# Antibody substitutions against an AMP-binding enzyme domain

The target is the AMP-binding enzyme C-terminal domain-containing protein from Mycobacterium.

Target sequence: MIVRGGFKIAPETVVRVLRGHEAVADAAVAGIPDQRLGQIPVAGVELRAGASTTPDKLREHCRSTLTPYEVPAEIYIVDKLPRGAALKIDRRQLIAMLESRRKEPRCARRNMSGNH

Starting antibody Fv, with each chain numbered sequentially (H: marks heavy-chain residues, L: light-chain residues, and target residues have no prefix): VH: EVQLVESGGGLVQPGGSLRLSCAASGYTDEIGAIHWVRQAPGKGLEWIGGIDTDVDAAIFSPKFKGRFTISADTSKNTAYLQMNSLRAEDTAVYYCARVSNVGGFAYWGQGTLVTVSS VL: DIQMTQSPSSLSASVGDRVTITCRASSSIDDDSLHWYQQKPGKAPKLLIYSASNLQSGVPSRFSGSRSGTDFTLTISSLQPEDFATYYCQQNDNLYTFGQGTKVEIK

In silico complex, binder last:
């Protein structure tokens, strides 16, 4: 459960909506610490082969279904989401990846996987 | 130092309206979310609702939906509680509060008294 | 939606006593969604315990929080003169709900 400004967000609800986008192969969402709001929902997204989209277009897709509080504050398009031995999303590694991505210069992320 | 200050309380007739303000000061960043909680004289605490100022959206206790609205002006670091169709049972001290990054309402204003009476 | 029932509604105790206040949730809630507050007359509430068992900064170690099932407990191990107040629990698992309060009085 993610708590944004005192409002509870179910990560699985956000993941389901993100996976509903035609360009999205998989998605994961975590609560990331935020100085102003306590936590914010941040997403990592793997694209389908040959697909192209942007974080802004993915957030707009979320707005059509989710409440304003549930829309990911940030979305990162990544080559690969962190998975454990059972191929399930590893939450600790996910949080570490997302925190690291938030600190990177934008050009270093290669979040334009549709260009590959 | 974080400080929240409520204002706009006072005496109002039944059926009347009143707007309360919650001004934040001493912040290094803009306010993120503000909640309103009231307490009738001699009674317990009652959550009214809250607003997330980044997305300008509010959520209310079902009891208050329709009569009360919550808004914010981030340029003034201020949240507002608009109360309409006031009744005697709305007489209370009204607090604004902010959730900490570790949970719970860690920051509270001093409260402002609203008295609804003929 | 989720009701929080505190017991007792009031209690009398002496300095040095161990005081226990219980808050029961009407349905299961997460530990990170239960908080405790102290309020003195004419003052705003003060956060004591967040997420069921964590002391807020500046709160003395004589305060502690625990859980058993849907029952959450605030304990004051050795009551001090400044602890005579009203105590509230509050959940935020689904919207926000406070318990009705427990007044701790001297004697």
């Amino acid at each position: 459960m993610i708590v944004r400004g005192g409002f509870k967000i179910a990560p699985e609800t956000v993941v389901r909506v993100l996976r509903g986008h035609e360009a999205v192969a998989d998605a994961a969402v975590a609560g990331i610490p935020d100085q102003r709001l306590g936590q914010i929902p941040v997403a990592g997204v793997e694209l389908r082969a040959g697909a192209s989209t942007t974080p802004d277009k993915l957030r707009e897709h979320c707005r059509s279904t989710l409440t304003p509080y549930e829309v990911p504050a940030e979305i990162y398009i990544v080559d690969k989401l962190p998975r454990g031995a059972a191929l399930k999303i590893d939450r600790r590694q996910l949080i570490a990846m997302l925190e690291s991505r938030r600190k990177e210069p934008r050009c270093a992320r290669r979040n334009m996987s549709g260009n590959h | 130092e974080v400080q929240l200050v409520e204002s706009g309380g006072g005496l109002v007739q039944p059926g009347g309206s009143l707007r309360l303000s919650c001004a934040a000061s001493g912040y290094t960043d803009e306010i993120g979310a503000i909640h309103w909680v009231r307490q009738a004289p001699g009674k317990g605490l009652e959550w009214i609702g809250g607003i997330d100022t980044d997305v300008d959206a509010a959520i209310f206790s079902p009891k208050f939906k329709g009569r009360f609205t919550i808004s914010a002006d981030t340029s003034k670091n201020t949240a507002y509680l608009q109360m309409n169709s006031l009744r005697a049972e709305d007489t209370a001290v009204y607090y604004c509060a902010r959730v900490s990054n570790v949970g719970g309402f860690a920051y509270w204003g001093q409260g402002t008294l609203v008295t609804v009476s003929s | 939606d989720i009701q929080m029932t505190q017991s007792p509604s009031s209690l009398s105790a002496s300095v040095g006593d161990r005081v226990t206040i219980t808050c029961r949730a009407s349905s299961s809630i997460d530990d990170d969604s239960l908080h405790w507050y102290q309020q003195k007359p004419g003052k705003a509430p003060k956060l004591l315990i967040y997420s069921a068992s964590n002391l807020q900064s500046g709160v003395p170690s004589r305060f502690s929080g625990s859980r058993s099932g849907t029952d959450f407990t605030l304990t004051i191990s050795s009551l001090q003169p400044e602890d005579f107040a009203t105590y509230y629990c509050q959940q935020n698992d689904n919207l926000y709900t406070f318990g009705q309060g427990t007044k701790v009085e001297i004697k």

All structures here are modeled, so every effect on binding is a prediction rather than a measurement.

## The heavy-chain loops

With phenylalanine in place of H:Gly32, the antibody is predicted to bind less strongly. The glycine, in CDR-H1, only grazes the target's Arg36 and Leu37, and the candidate has no reliable bound structure. There may be no room for a ring, or the loop may need glycine's backbone freedom.

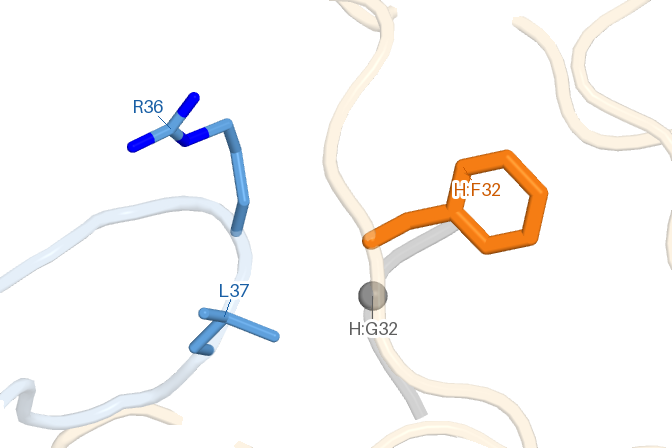
Phenylalanine in place of H:Gly32 near Arg36 and Leu37, with the old residue gray, the new one orange and the target's residues blue. Each close-up shows one of several predicted models, with close polar atoms joined by dashes; the discussion ignores those that don't recur across predictions.

Per the model, threonine in place of H:Asn101 probably leaves affinity unchanged. Both small polar residues rest against Gly38 from CDR-H3, so the contact apparently does not require an amide. The parent sequence, the best so far, keeps asparagine.

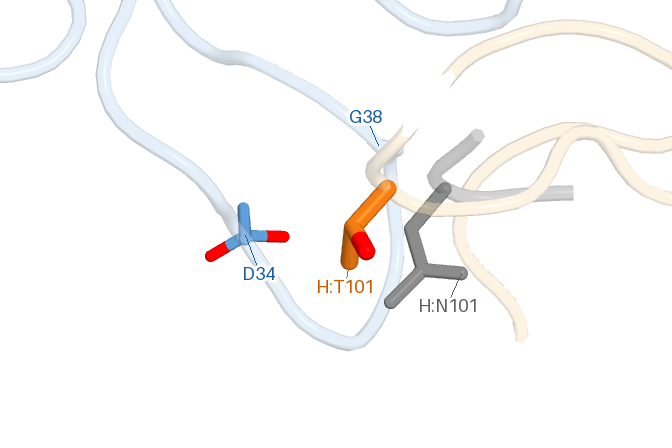
Threonine in place of H:Asn101, with the target's Asp34 and Gly38.

The candidate with serine in place of H:Thr28 is a predicted equivalent of its parent. Neither residue makes a lasting contact from this CDR-H1 position, and threonine stays.

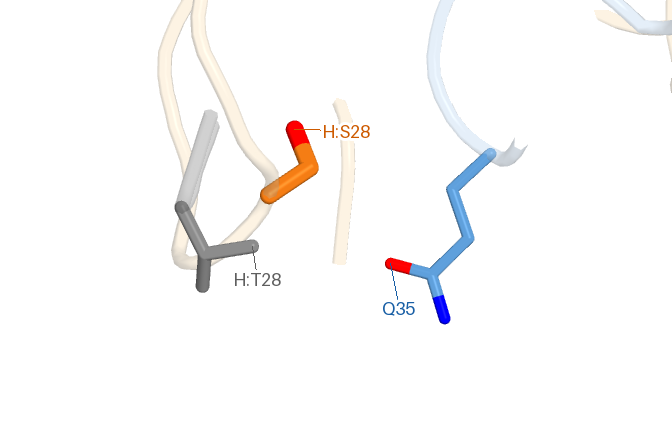
Serine in place of H:Thr28, with the target's Gln35.

As far as modeled binding goes, aspartate in place of H:Gly50 is detrimental. This CDR-H2 glycine lies just within reach of Phe7 and Tyr69, and the candidate cannot be placed confidently on the target. Adding bulk and a charge beside these aromatic rings is plausibly costly.

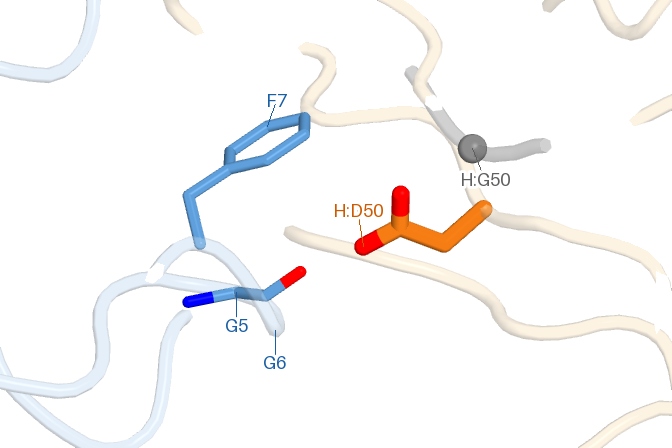
Aspartate in place of H:Gly50, with the target's Gly5, Gly6 and Phe7.

Given aspartate in place of H:Ala57 and tryptophan in place of H:Ile59, the antibody is expected to bind less strongly. In the parent, the alanine packs against Pro68 and Tyr69 and makes a backbone hydrogen bond to Tyr69, while the isoleucine touches Phe7 and Tyr69. No dependable complex emerges. Either the charge or the larger ring could disturb this largely nonpolar patch.

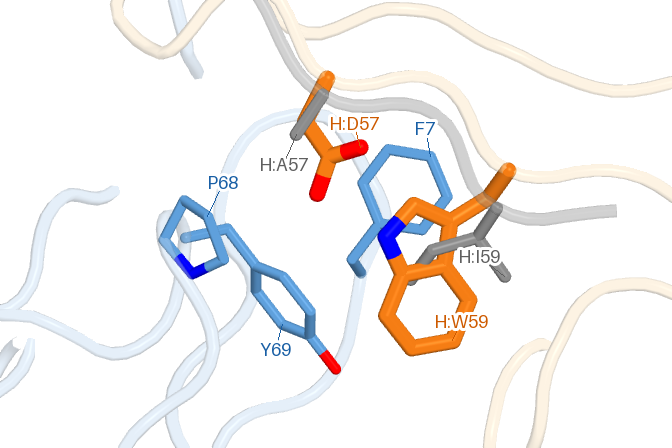
Aspartate in place of H:Ala57 and tryptophan in place of H:Ile59, with the target's Phe7, Pro68 and Tyr69.

## Around the target's Arg36 and Gly6

In the model, tyrosine in place of H:Asp29 probably boosts affinity. The aspartate lies against Arg36 without forming a salt bridge, whereas tyrosine covers both Gln35 and Arg36. H:Glu30 also gains packing against Arg36, although H:Arg98 loses its hydrogen bond to that residue's backbone. A broad ring seems to suit these long side chains better than a short acid does. This candidate becomes the parent sequence.

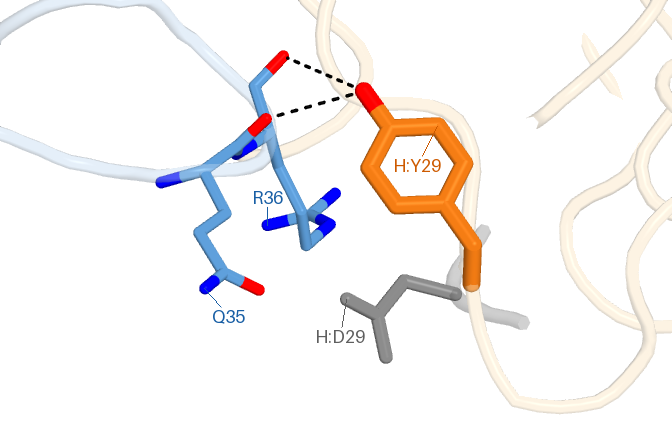
Tyrosine in place of H:Asp29, with the target's Gln35 and Arg36.

For arginine in place of L:Tyr96, the predicted verdict is an equivalent binder. Tyrosine, in CDR-L3, packs against Gly6 and hydrogen-bonds to its backbone. Arginine keeps the bond and gives up the packing at no evident net cost. The parent retains tyrosine.

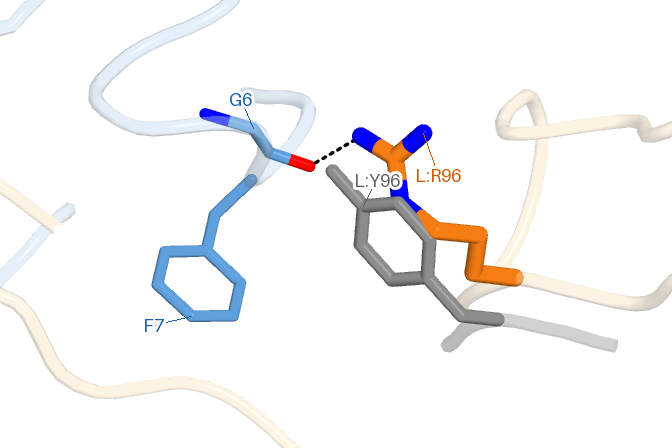
Arginine in place of L:Tyr96, with the target's Gly6 and Phe7.

For predicted binding, leucine in place of H:Gly32 together with glutamate in place of L:Asp32 is severely detrimental. The parent's glycine skims Arg36 and Leu37, and its CDR-L1 aspartate forms a salt bridge with Lys8. The candidate yields no trustworthy complex. The earlier phenylalanine result casts suspicion on leucine, but the longer acid may also contribute.

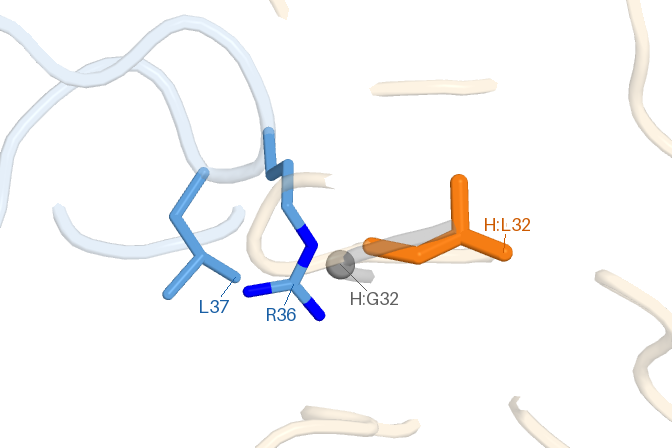
Leucine in place of H:Gly32, laid onto the parent's pose, with the target's Arg36 and Leu37.

## CDR-H3 and CDR-L3

With threonine in place of H:Val99 and proline in place of H:Pro100's predecessor, H:Ser100, the antibody is predicted to bind more strongly. Valine packs against Gly5 and Gly6, which threonine only brushes. Serine has no steady contact, proline just reaches Gly38, and H:Asn101 loses its packing there. These contacts do not explain the gain. Proline may stiffen the loop, but neither substitution can be credited alone. Both enter the parent sequence.

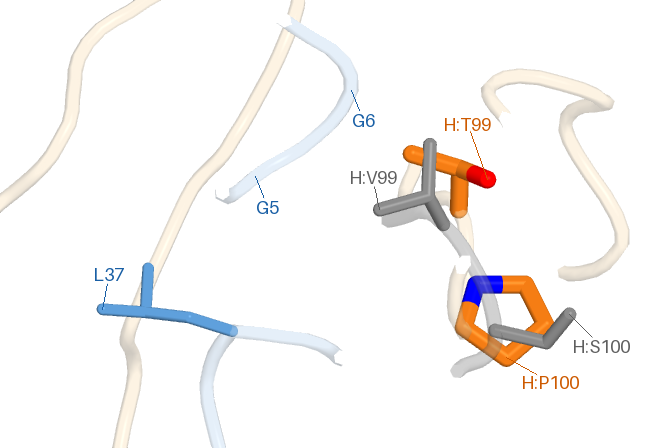
Threonine in place of H:Val99 and proline in place of H:Ser100, with the target's Gly5, Gly6 and Leu37.

According to the model, serine in place of H:Pro100, combined with tyrosine in place of L:Asn92, probably lowers affinity. Serine loses the light touch on Gly38, and tyrosine trades asparagine's hydrogen bond to the Gly6 backbone for packing against Lys8. H:Thr99 now packs against Gly6 and H:Asn101 against Gly38, yet this does not compensate. The lost bond, a looser loop or both could be responsible.

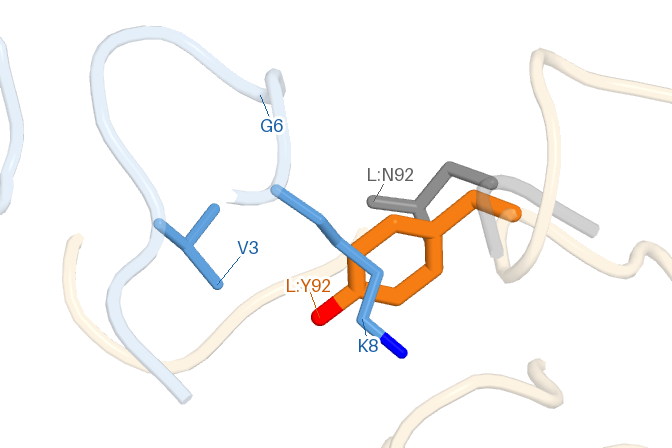
Tyrosine in place of L:Asn92, with the target's Val3, Gly6 and Lys8.

The candidate with phenylalanine in place of L:Tyr96 is a predicted improvement. In the current parent, tyrosine packs against Gly6 and Phe7 and hydrogen-bonds to the Gly6 backbone. Phenylalanine keeps the packing and drops the bond. Perhaps burying a polar group here costs more than the bond repays, which could also be why arginine offers no gain. Phenylalanine is carried forward.

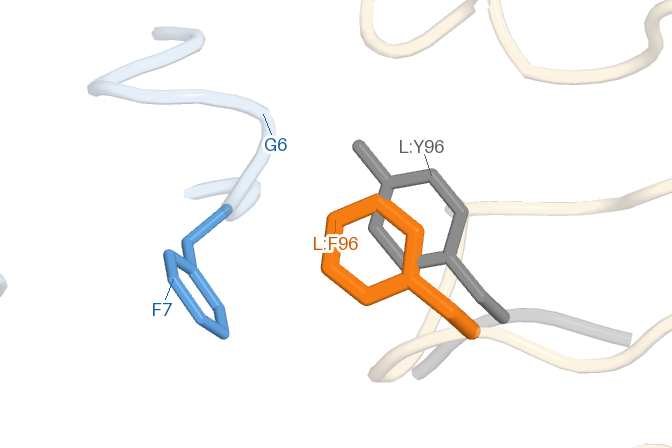
Phenylalanine in place of L:Tyr96, with the target's Gly6 and Phe7.

## CDR-H2 and the surrounding loops

In terms of computed binding, asparagine in place of H:Asp54 is detrimental. Aspartate forms a salt bridge with Arg36 and touches Leu37, while the neutral amide merely lies against Arg36. H:Asp52 picks up a salt bridge to Arg36 and H:Arg98 regains its bond to that residue's backbone, but H:Glu30 loses its backbone hydrogen bond there. Since the two side chains are similar in shape, the charge is probably what matters.

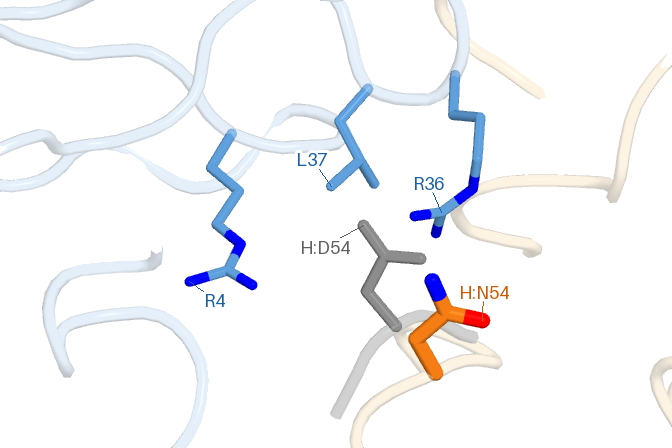
Asparagine in place of H:Asp54, with the target's Arg4, Arg36 and Leu37.

With isoleucine in place of H:His35 and valine in place of H:Gly50, the antibody is expected to bind far less strongly. Histidine hydrogen-bonds to the Gly5 backbone and packs against Phe7, which the glycine barely reaches. The candidate has no reliable binding arrangement. Isoleucine cannot make histidine's bond and valine may crowd Phe7, though their effects cannot be separated.

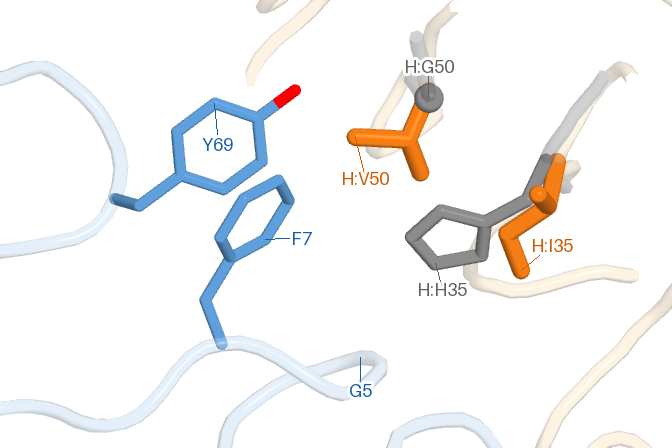
Isoleucine in place of H:His35 and valine in place of H:Gly50, with the target's Gly5, Phe7 and Tyr69.

Per the model, lysine in place of H:Gly32 probably lowers affinity sharply. Glycine's glancing contact with Arg36 and Leu37 gives way to an uncertain complex. Repulsion from Arg36 could contribute, but aromatic, aliphatic and charged replacements all appear in poorer candidates, suggesting a shared problem of space or backbone shape.

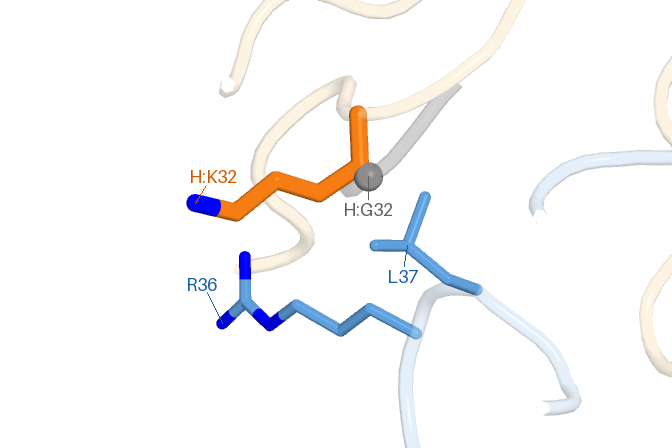
Lysine in place of H:Gly32, with the target's Arg36 and Leu37.

For phenylalanine in place of H:Ala57, the predicted verdict is an improved binder. Alanine now touches only Pro68, whereas the ring packs against both Pro68 and Tyr69. H:Val55 also gains contact with Tyr69, while H:Asp52 loses contact with Leu37. Nonpolar bulk seems to suit this helical surface, consistent with the poorer showing of the pair that put aspartate here. Phenylalanine joins the parent sequence.

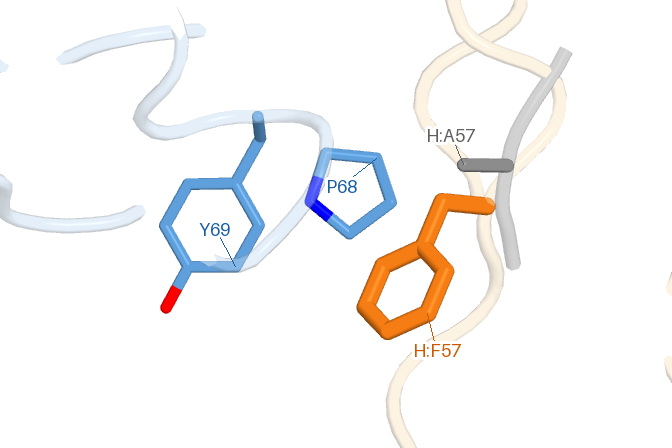
Phenylalanine in place of H:Ala57, with the target's Pro68 and Tyr69.

As far as predicted binding goes, threonine in place of L:Asn54 is neutral. Neither residue engages the target steadily from CDR-L2, and asparagine stays.

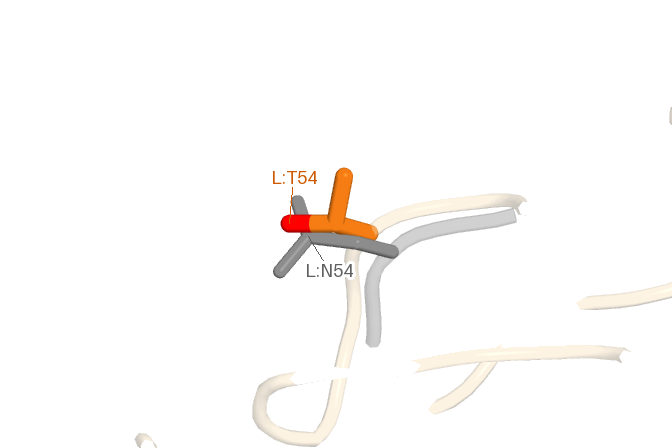
Threonine in place of L:Asn54, with no target residue close enough to be drawn.

## The interface as a whole

The best design carries H:Tyr29, H:Phe57, H:Thr99, H:Pro100 and L:Phe96. Its complex is modeled with confidence, and it is predicted to bind far better than the starting antibody.

Its sequence: VH: EVQLVESGGGLVQPGGSLRLSCAASGYTYEIGAIHWVRQAPGKGLEWIGGIDTDVDFAIFSPKFKGRFTISADTSKNTAYLQMNSLRAEDTAVYYCARTPNVGGFAYWGQGTLVTVSS VL: DIQMTQSPSSLSASVGDRVTITCRASSSIDDDSLHWYQQKPGKAPKLLIYSASNLQSGVPSRFSGSRSGTDFTLTISSLQPEDFATYYCQQNDNLFTFGQGTKVEIK

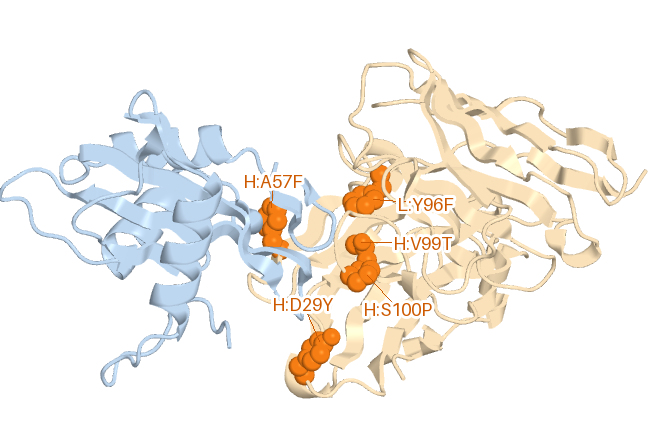
The whole complex, with the target pale blue, the antibody pale orange and the side chains that differ from the start as orange spheres.

The predictions favor aromatic rings at three places: H:Tyr29 against Gln35 and Arg36, H:Phe57 against Pro68 and Tyr69, and L:Phe96 against Gly6 and Phe7. H:Val55, H:Ile59 and the framework residue H:Trp47 extend the nonpolar packing around Phe7 and Tyr69. In CDR-H3, H:Thr99 and H:Pro100 are favored as a pair despite little direct contact.

The target's basic residues are met by acids: H:Asp54 at Arg36, H:Asp52 at Arg4 and L:Asp93 at Lys8, although only the first is tested by substitution. H:His35 and L:Asn92 supply hydrogen bonds to the backbone of Gly5 and Gly6, and the backbone of H:Glu30 and H:Ile31 bonds to Arg36.

The predictions argue against replacing H:Gly32 or H:Gly50 with larger residues and against neutralizing H:Asp54. Less certainly, because the evidence comes from paired substitutions, they discourage giving up H:His35 or L:Asn92, or combining an acid at H:57 with tryptophan at H:59.